# A minibinder against phosphoglycerate mutase

The target is phosphoglycerate mutase from Leadbetterella byssophila.

Target sequence: MKIGLLRHFKVKAAYPEKFWMRGDEVEEWLDRYDECEDLEVVDLQVGDWDKCYSSPLYRALRTAENVFEGEIITLKELEEFKPRLSRNLKLPFFVWAMYCRFGLKKQKSKFAQKIREVLPLLTQGKVLVVSHYFVMQALERMLVAEGWKKAKEEQMTIYLKP

Starting binder, 79 residues: MSLSEILRKLAPYRKDFFELYQKPEDAHEEGRNPEIYVQDFRENIDEDDGEEMINLIFDLAELISFEEFVELVREELSQ

Predicted starting complex, target first:
């Protein structure tokens, strides 16, 4: 059994115009980022897969459509983590990005539980998954915990079940 | 936690403070994309150090005004 993890194409204009931002301003910017359709498309050869599951977000679905010939099944559970940043602190955007990476443990735990619900679909056969950074982080932890082994990393991450 | 205890705990991250604040701010002010500095830092910092530093930064930002925070960060980075 084989699973391929592919992150979406890079969003071109993907940095806010303000340096110092409140948490709510970051949330608003993230909404605009999710709506952005301007992608850095690259030529990827992902190999042969039996099924493709994708996040429904444009940047992921467009990537999946670019690399997979066949029906693409969208799963809401593969959408990127949306942090709730209710603090009114004004901080540089990259500090908020670091906060999302290293903090928000309760929110990320709840997010991971959603992904676990679709894990059985993603691990049956030869499956390509097109998604996002935090989704991939959660999936890789779950796959390793179930004995899957990492095989390739160049253009995408591949896991194999011994 | 007091201000002086927060600052004492942040001292080991002084070089990371410079890279975290000064380089992205300089790029932003000059109209360059700061993303490359943010990406490098975010990907290369030890996870435990990153978590500690972020928690301390938020504790600091909640303790003092925004203007005081900006001034303090710039004074710490001037070294």
């Amino acid at each position: 059994m084989k699973i391929g993890l592919l992150r979406h194409f890079k969003v071109k204009a993907a940095y806010p115009e303000k340096f110092w931002m409140r948490g709510d301003e970051v949330e608003e910017w993230l909404d605009r980022y999710d709506e952005c359709e301007d992608l850095e498309v690259v030529d990827l050869q992902v190999g042969d897969w039996d099924k493709c599951y994708s996040s429904p977000l444009y940047r992921a679905l467009r990537t999946a459509e670019n690399v997979f010939e066949g029906e693409i099944i969208t799963l809401k559970e593969l959408e990127e983590f949306k942090p709730r940043l209710s603090r009114n602190l004004k901080l540089p955007f990259f500090v908020w990005a670091m906060y999302c990476r290293f903090g928000l443990k309760k929110q990320k735990s709840k997010f991971a539980q959603k992904i676990r619900e679709v894990l059985p679909l993603l691990t049956q056969g030869k499956v390509l998954v097109v998604s996002h950074y935090f989704v991939m982080q959660a999936l890789e932890r779950m796959l390793v915990a179930e004995g899957w082994k990492k095989a390739k990393e160049e253009q995408m991450t591949i896991y194999l079940k011994p | 936690m007091s201000l002086s205890e927060i600052l004492r705990k942040l001292a080991p991250y002084r070089k990371d403070f410079f890279e975290l604040y000064q380089k992205p701010e300089d790029a932003h002010e000059e109209g360059r994309n700061p993303e490359i500095y943010v990406q490098d830092f975010r990907e290369n910092i030890d996870e435990d150090d990153g978590e500690e530093m972020i928690n301390l930064i938020f504790d600091l930002a909640e303790l003092i005004s925004f203007e005081e925070f900006v001034e303090l960060v710039r004074e710490e980075l001037s070294q």

Binder helix 1 lies against target F19, W20 and F94, and helix 2 reaches target Y15, F94 and M98. Helix 3 runs from target F102 and Y99 to L89, while helix 4 covers target W20. All structures and binding effects here are computed, and none has been tested experimentally.

Each variant is built on and compared with the current lead, initially the starting binder. Mutations always refer to the binder.

## Helix 3 and the target surface around Y99

Q: G50 grazes target F102, and F58 touches target L89, L91, W96 and Y99. Do G50->A and F58->I together increase, decrease or preserve binding?

A: Predicted binding increases, and both mutations carry forward. A50 rests against target F102, while I58 keeps only target Y99. Alanine may steady the helix and isoleucine may fit more easily, but their contributions cannot be separated.

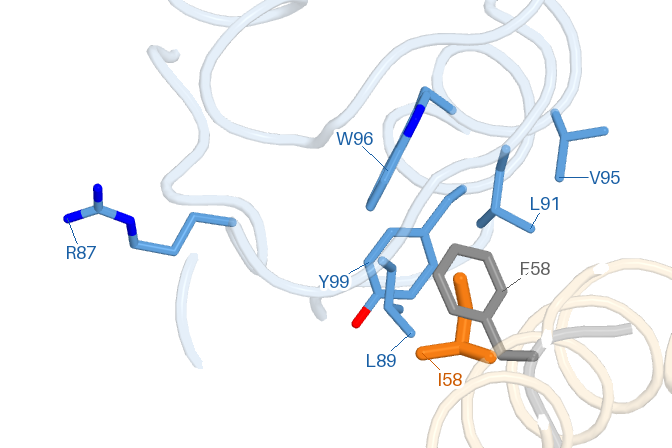
F58->I near target L89, L91, W96 and Y99, with the old side chain gray, the new one orange and target residues blue. These views use one predicted model apiece and draw its polar contacts as dashes; some don't hold up in repeat predictions, and the text doesn't count them.

Q: I58 contacts target Y99. Is I58->W a neutral change?

A: No, it is predicted to be very detrimental. No reliable bound arrangement emerges, perhaps because the indole is too bulky here.

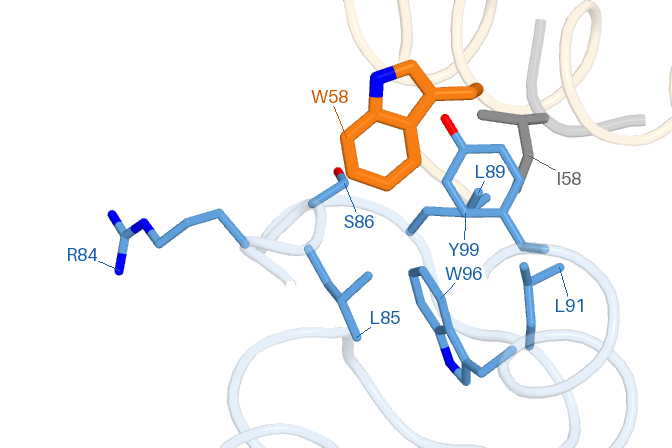
I58->W near target L89, W96 and Y99.

Q: I54 sits against target M98 and Y99. Is I54->Y a good or bad idea?

A: Bad; predicted binding drops sharply, and the binder's placement becomes uncertain. A long, hydroxyl-tipped ring probably overfills this nonpolar spot.

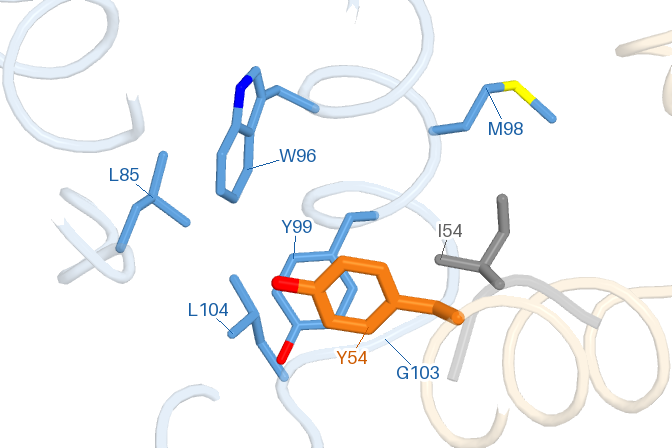
I54->Y laid onto the earlier pose, near target M98 and Y99.

Q: A50 touches target F102. How would you classify the effect of A50->F?

A: A large predicted decrease, with no convincing complex. The space beside target F102 may admit a methyl group but not a second ring.

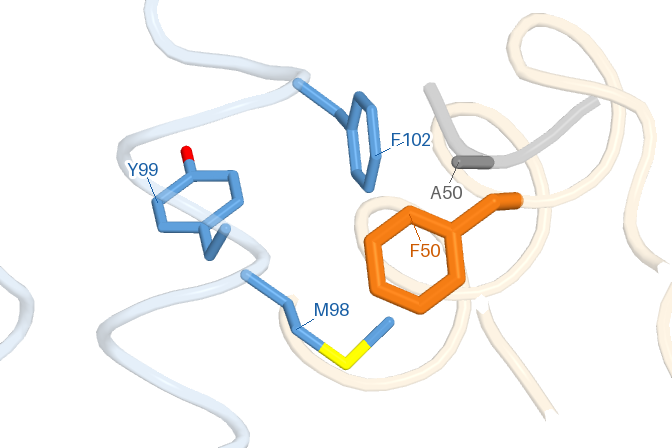
A50->F near target M98, Y99 and F102.

## Helices 2 to 4, from target W20 to F102

Q: F66, in helix 4, lies against target W20. Is F66->Y neutral?

A: No, it is detrimental in the prediction. Y66 keeps target W20 and adds K90, while binder P24 loses target F19. The hydroxyl may add unwelcome bulk and polarity.

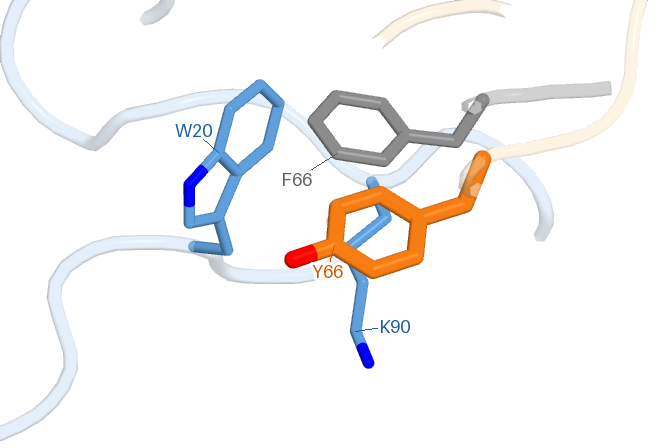
F66->Y beside target W20 and K90.

Q: A50 meets target F102, and F66 meets target W20. Is pairing A50->H with F66->V a good idea?

A: A bad one; expected binding falls steeply, and no dependable pose is found. Histidine could crowd position 50 as phenylalanine seemed to, but this pair isolates neither mutation.

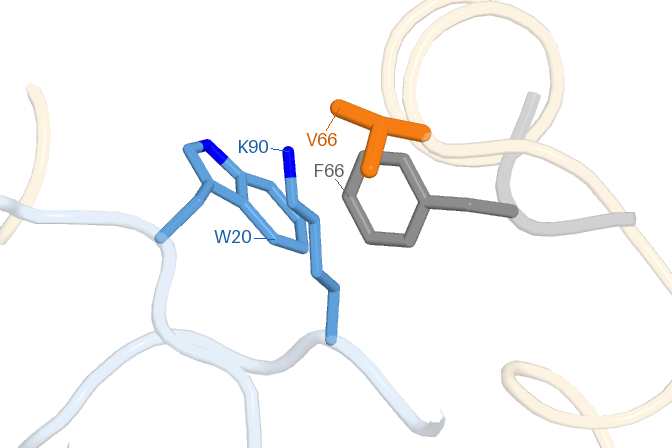
F66->V beside target W20 and K90.

Q: E35, in helix 2, touches target Y15. Does E35->Q raise binding, lower it or leave it unchanged?

A: Predicted binding is about unchanged, so the current lead stays. Q35 still touches target Y15, suggesting that this contact needs no negative charge.

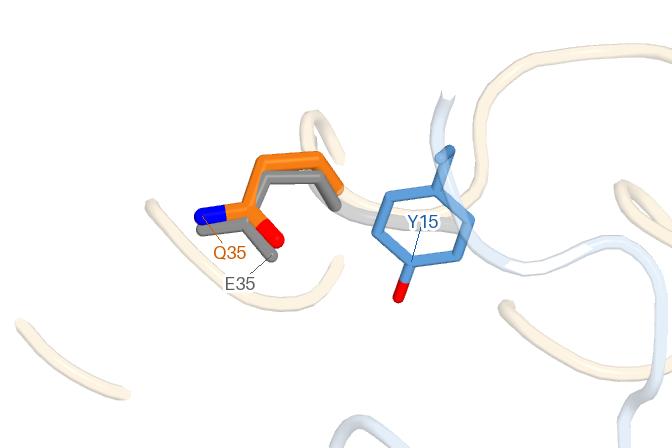
E35->Q beside target Y15.

Q: F41, in helix 2, contacts target M98, and E51, in helix 3, contacts target F102. Are F41->H and E51->M neutral together?

A: No, they are predicted to be highly detrimental, leaving the binding mode unresolved. Histidine makes a greasy contact more polar, and methionine removes a negative charge near target K105. Either could be responsible.

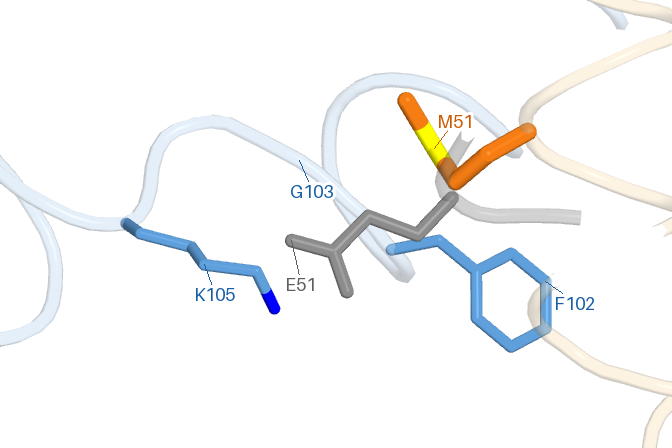
E51->M near target F102 and K105.

Q: A50 rests on target F102 and I58 on target Y99. Good idea or bad: A50->R with I58->L?

A: Bad; modelled binding drops a long way, with no trustworthy placement. A long, charged arginine plausibly suits position 50 poorly, though leucine may share the blame.

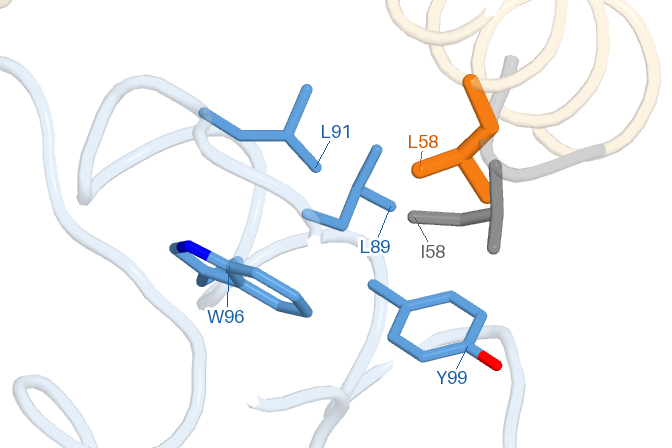
I58->L near target L89, L91, W96 and Y99.

Q: V70, in helix 4, only brushes target W20. Which way, if any, does V70->A move binding?

A: Down, in the prediction. A70 has no persistent target contact. Losing so light a touch explains little, so valine may also support the binder's own packing.

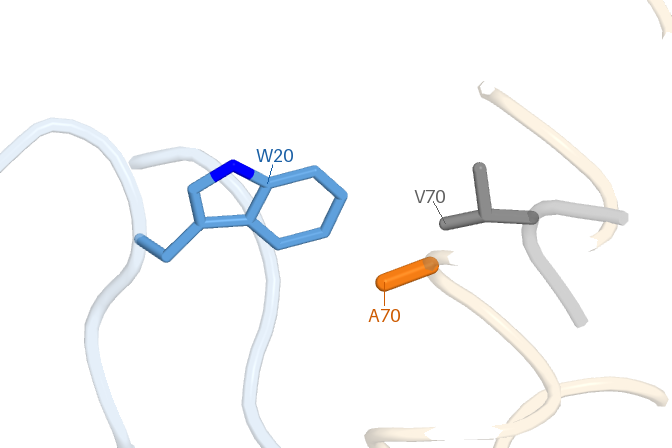
V70->A near target W20.

Q: F66 leans on target W20. Is F66->L a neutral swap?

A: No, it is predicted to be beneficial and joins the current lead. L66 keeps target W20; binder Y21 gains target F19, and binder R42 loses target M98. A smaller hydrophobic side chain may let the surfaces settle together better.

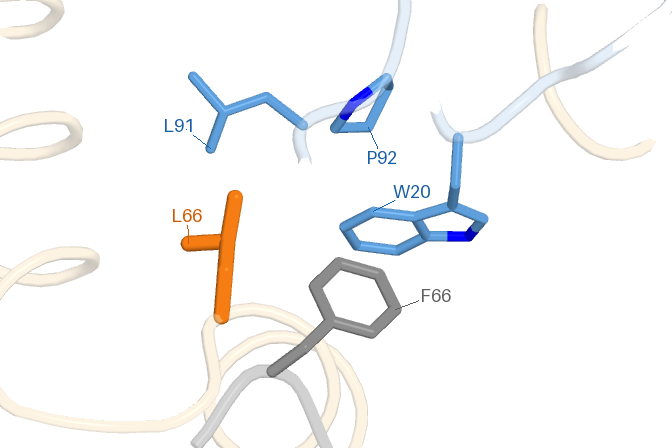
F66->L near target W20, L91 and P92, with the old binder laid onto the new pose.

## Helices 1, 3 and 4 around target F19, W20 and Y99

Q: E25, in helix 1, touches target F19. Is E25->P a good or bad idea?

A: Bad; predicted binding falls heavily. P25 still touches target F19, but the binder shifts. Binder E35 gains a salt bridge to target R101, while binder Y21, P24 and H28 lose target F19, F94 and K18, respectively. A second consecutive proline probably distorts the helix.

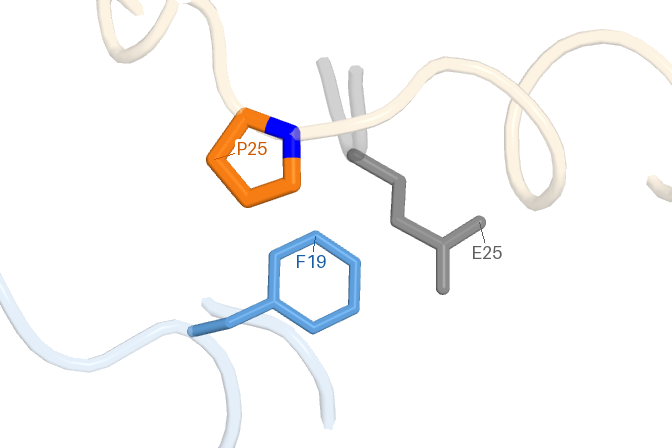
E25->P beside target F19.

Q: I58 contacts target Y99. How would you classify I58->L alone?

A: A predicted decrease, even though L58 touches target L89 and L91 as well as Y99. The contacts do not explain this; isoleucine's shape may simply fit better.

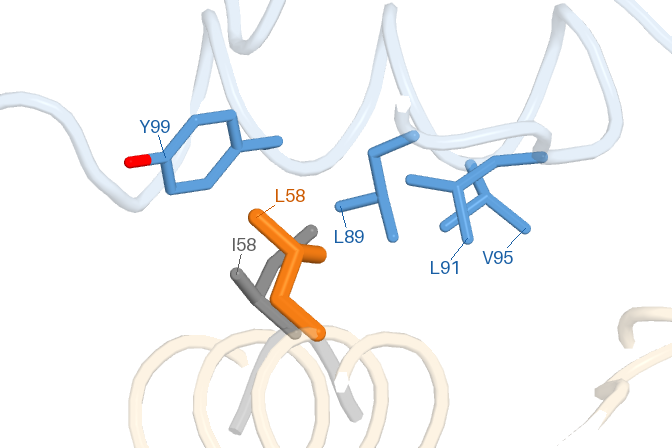
I58->L near target L89, L91, V95 and Y99.

Q: Y21, in helix 1, spans target F19, W20, P92 and F94, while I58 meets target Y99. Is Y21->V with I58->T neutral?

A: No, the pair is predicted to be severely detrimental. V21 keeps only target W20, and T58 trades target Y99 for L89. Both give up nonpolar surface, so either may contribute.

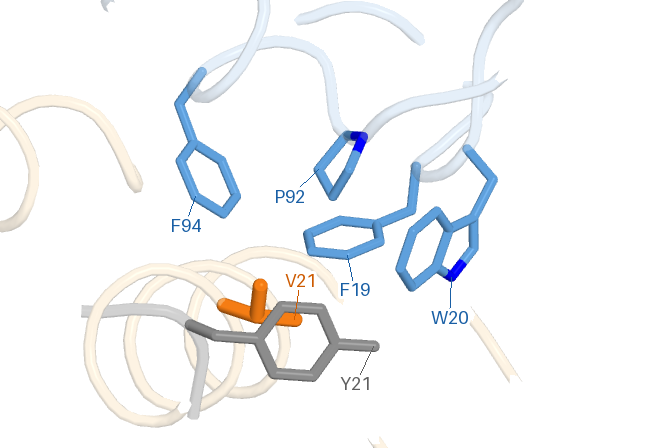
Y21->V near target F19, W20, P92 and F94.

Q: P24, in helix 1, touches target F19 and F94. Is P24->V a good or bad idea?

A: Good; predicted affinity rises, and this variant becomes the current lead. V24 keeps both contacts, and binder I54 gains target F102. Valine stays nonpolar while restoring a backbone NH, which may regularize the helix.

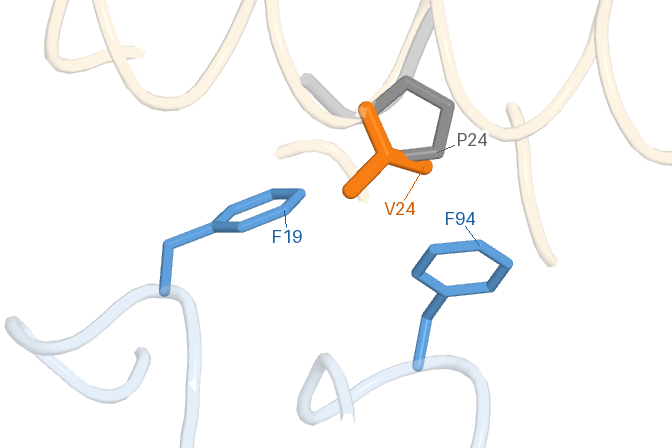
P24->V beside target F19 and F94.

Q: L66 now contacts target W20 and L91. Does L66->V increase, decrease or preserve binding?

A: Predicted binding holds about steady, and leucine is retained. V66 keeps target W20 and exchanges L91 for K90, while binder Y21 gains a hydrogen bond to target W20. Valine's acceptance here hints that histidine drove the earlier loss with A50->H and F66->V, although the background differs.

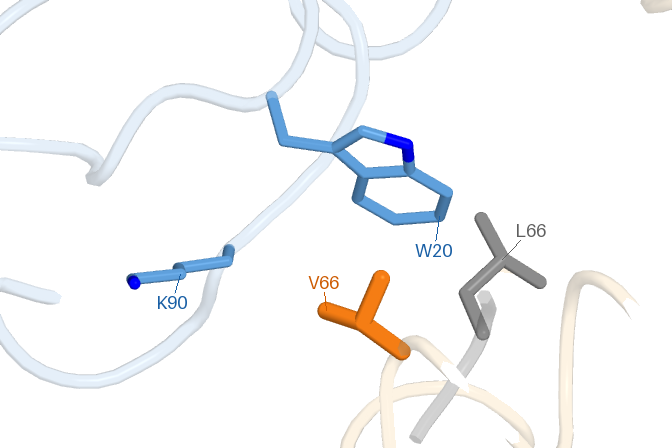
L66->V near target W20 and K90, with the old binder laid onto the new pose.

## What the target wants from a binder

The best design carries P24->V, G50->A, F58->I and F66->L. It is predicted to bind far better than the start, with a confidently modelled interface.

Final sequence: MSLSEILRKLAPYRKDFFELYQKVEDAHEEGRNPEIYVQDFRENIDEDDAEEMINLIIDLAELISLEEFVELVREELSQ

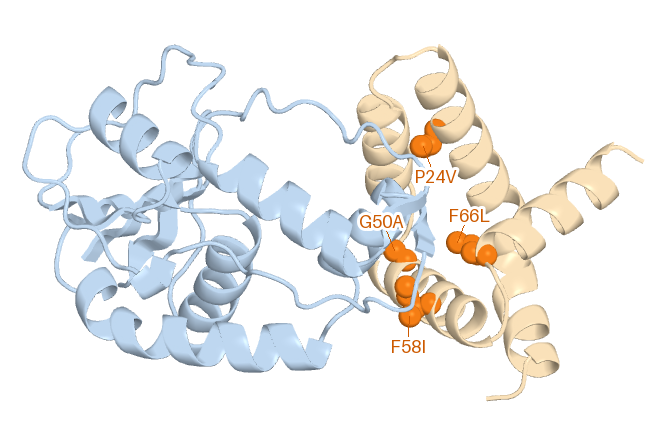
The final complex, target pale blue and binder pale orange, with side chains that differ from the start as orange spheres.

The predictions favor well-fitted nonpolar side chains against this aromatic-rich surface. On binder helix 1, that means valine at 24 against target F19 and F94, next to the broad contact made by Y21. On helix 3, it means a small alanine at 50 against target F102, and isoleucines at 54 and 58 along target Y99. On helix 4, leucine or valine at 66 suits target W20, with valine kept at 70.

The best design also retains binder F41 against target M98 and a salt bridge from binder E51 to target K105, though neither was tested alone. Binder position 35 accepts glutamate or glutamine.

The predictions argue against proline at binder positions 24 and 25, large side chains at 50, tyrosine at 54, aromatics at 66, and tryptophan or even leucine at 58. Fit appears to matter more than how many target residues a side chain reaches.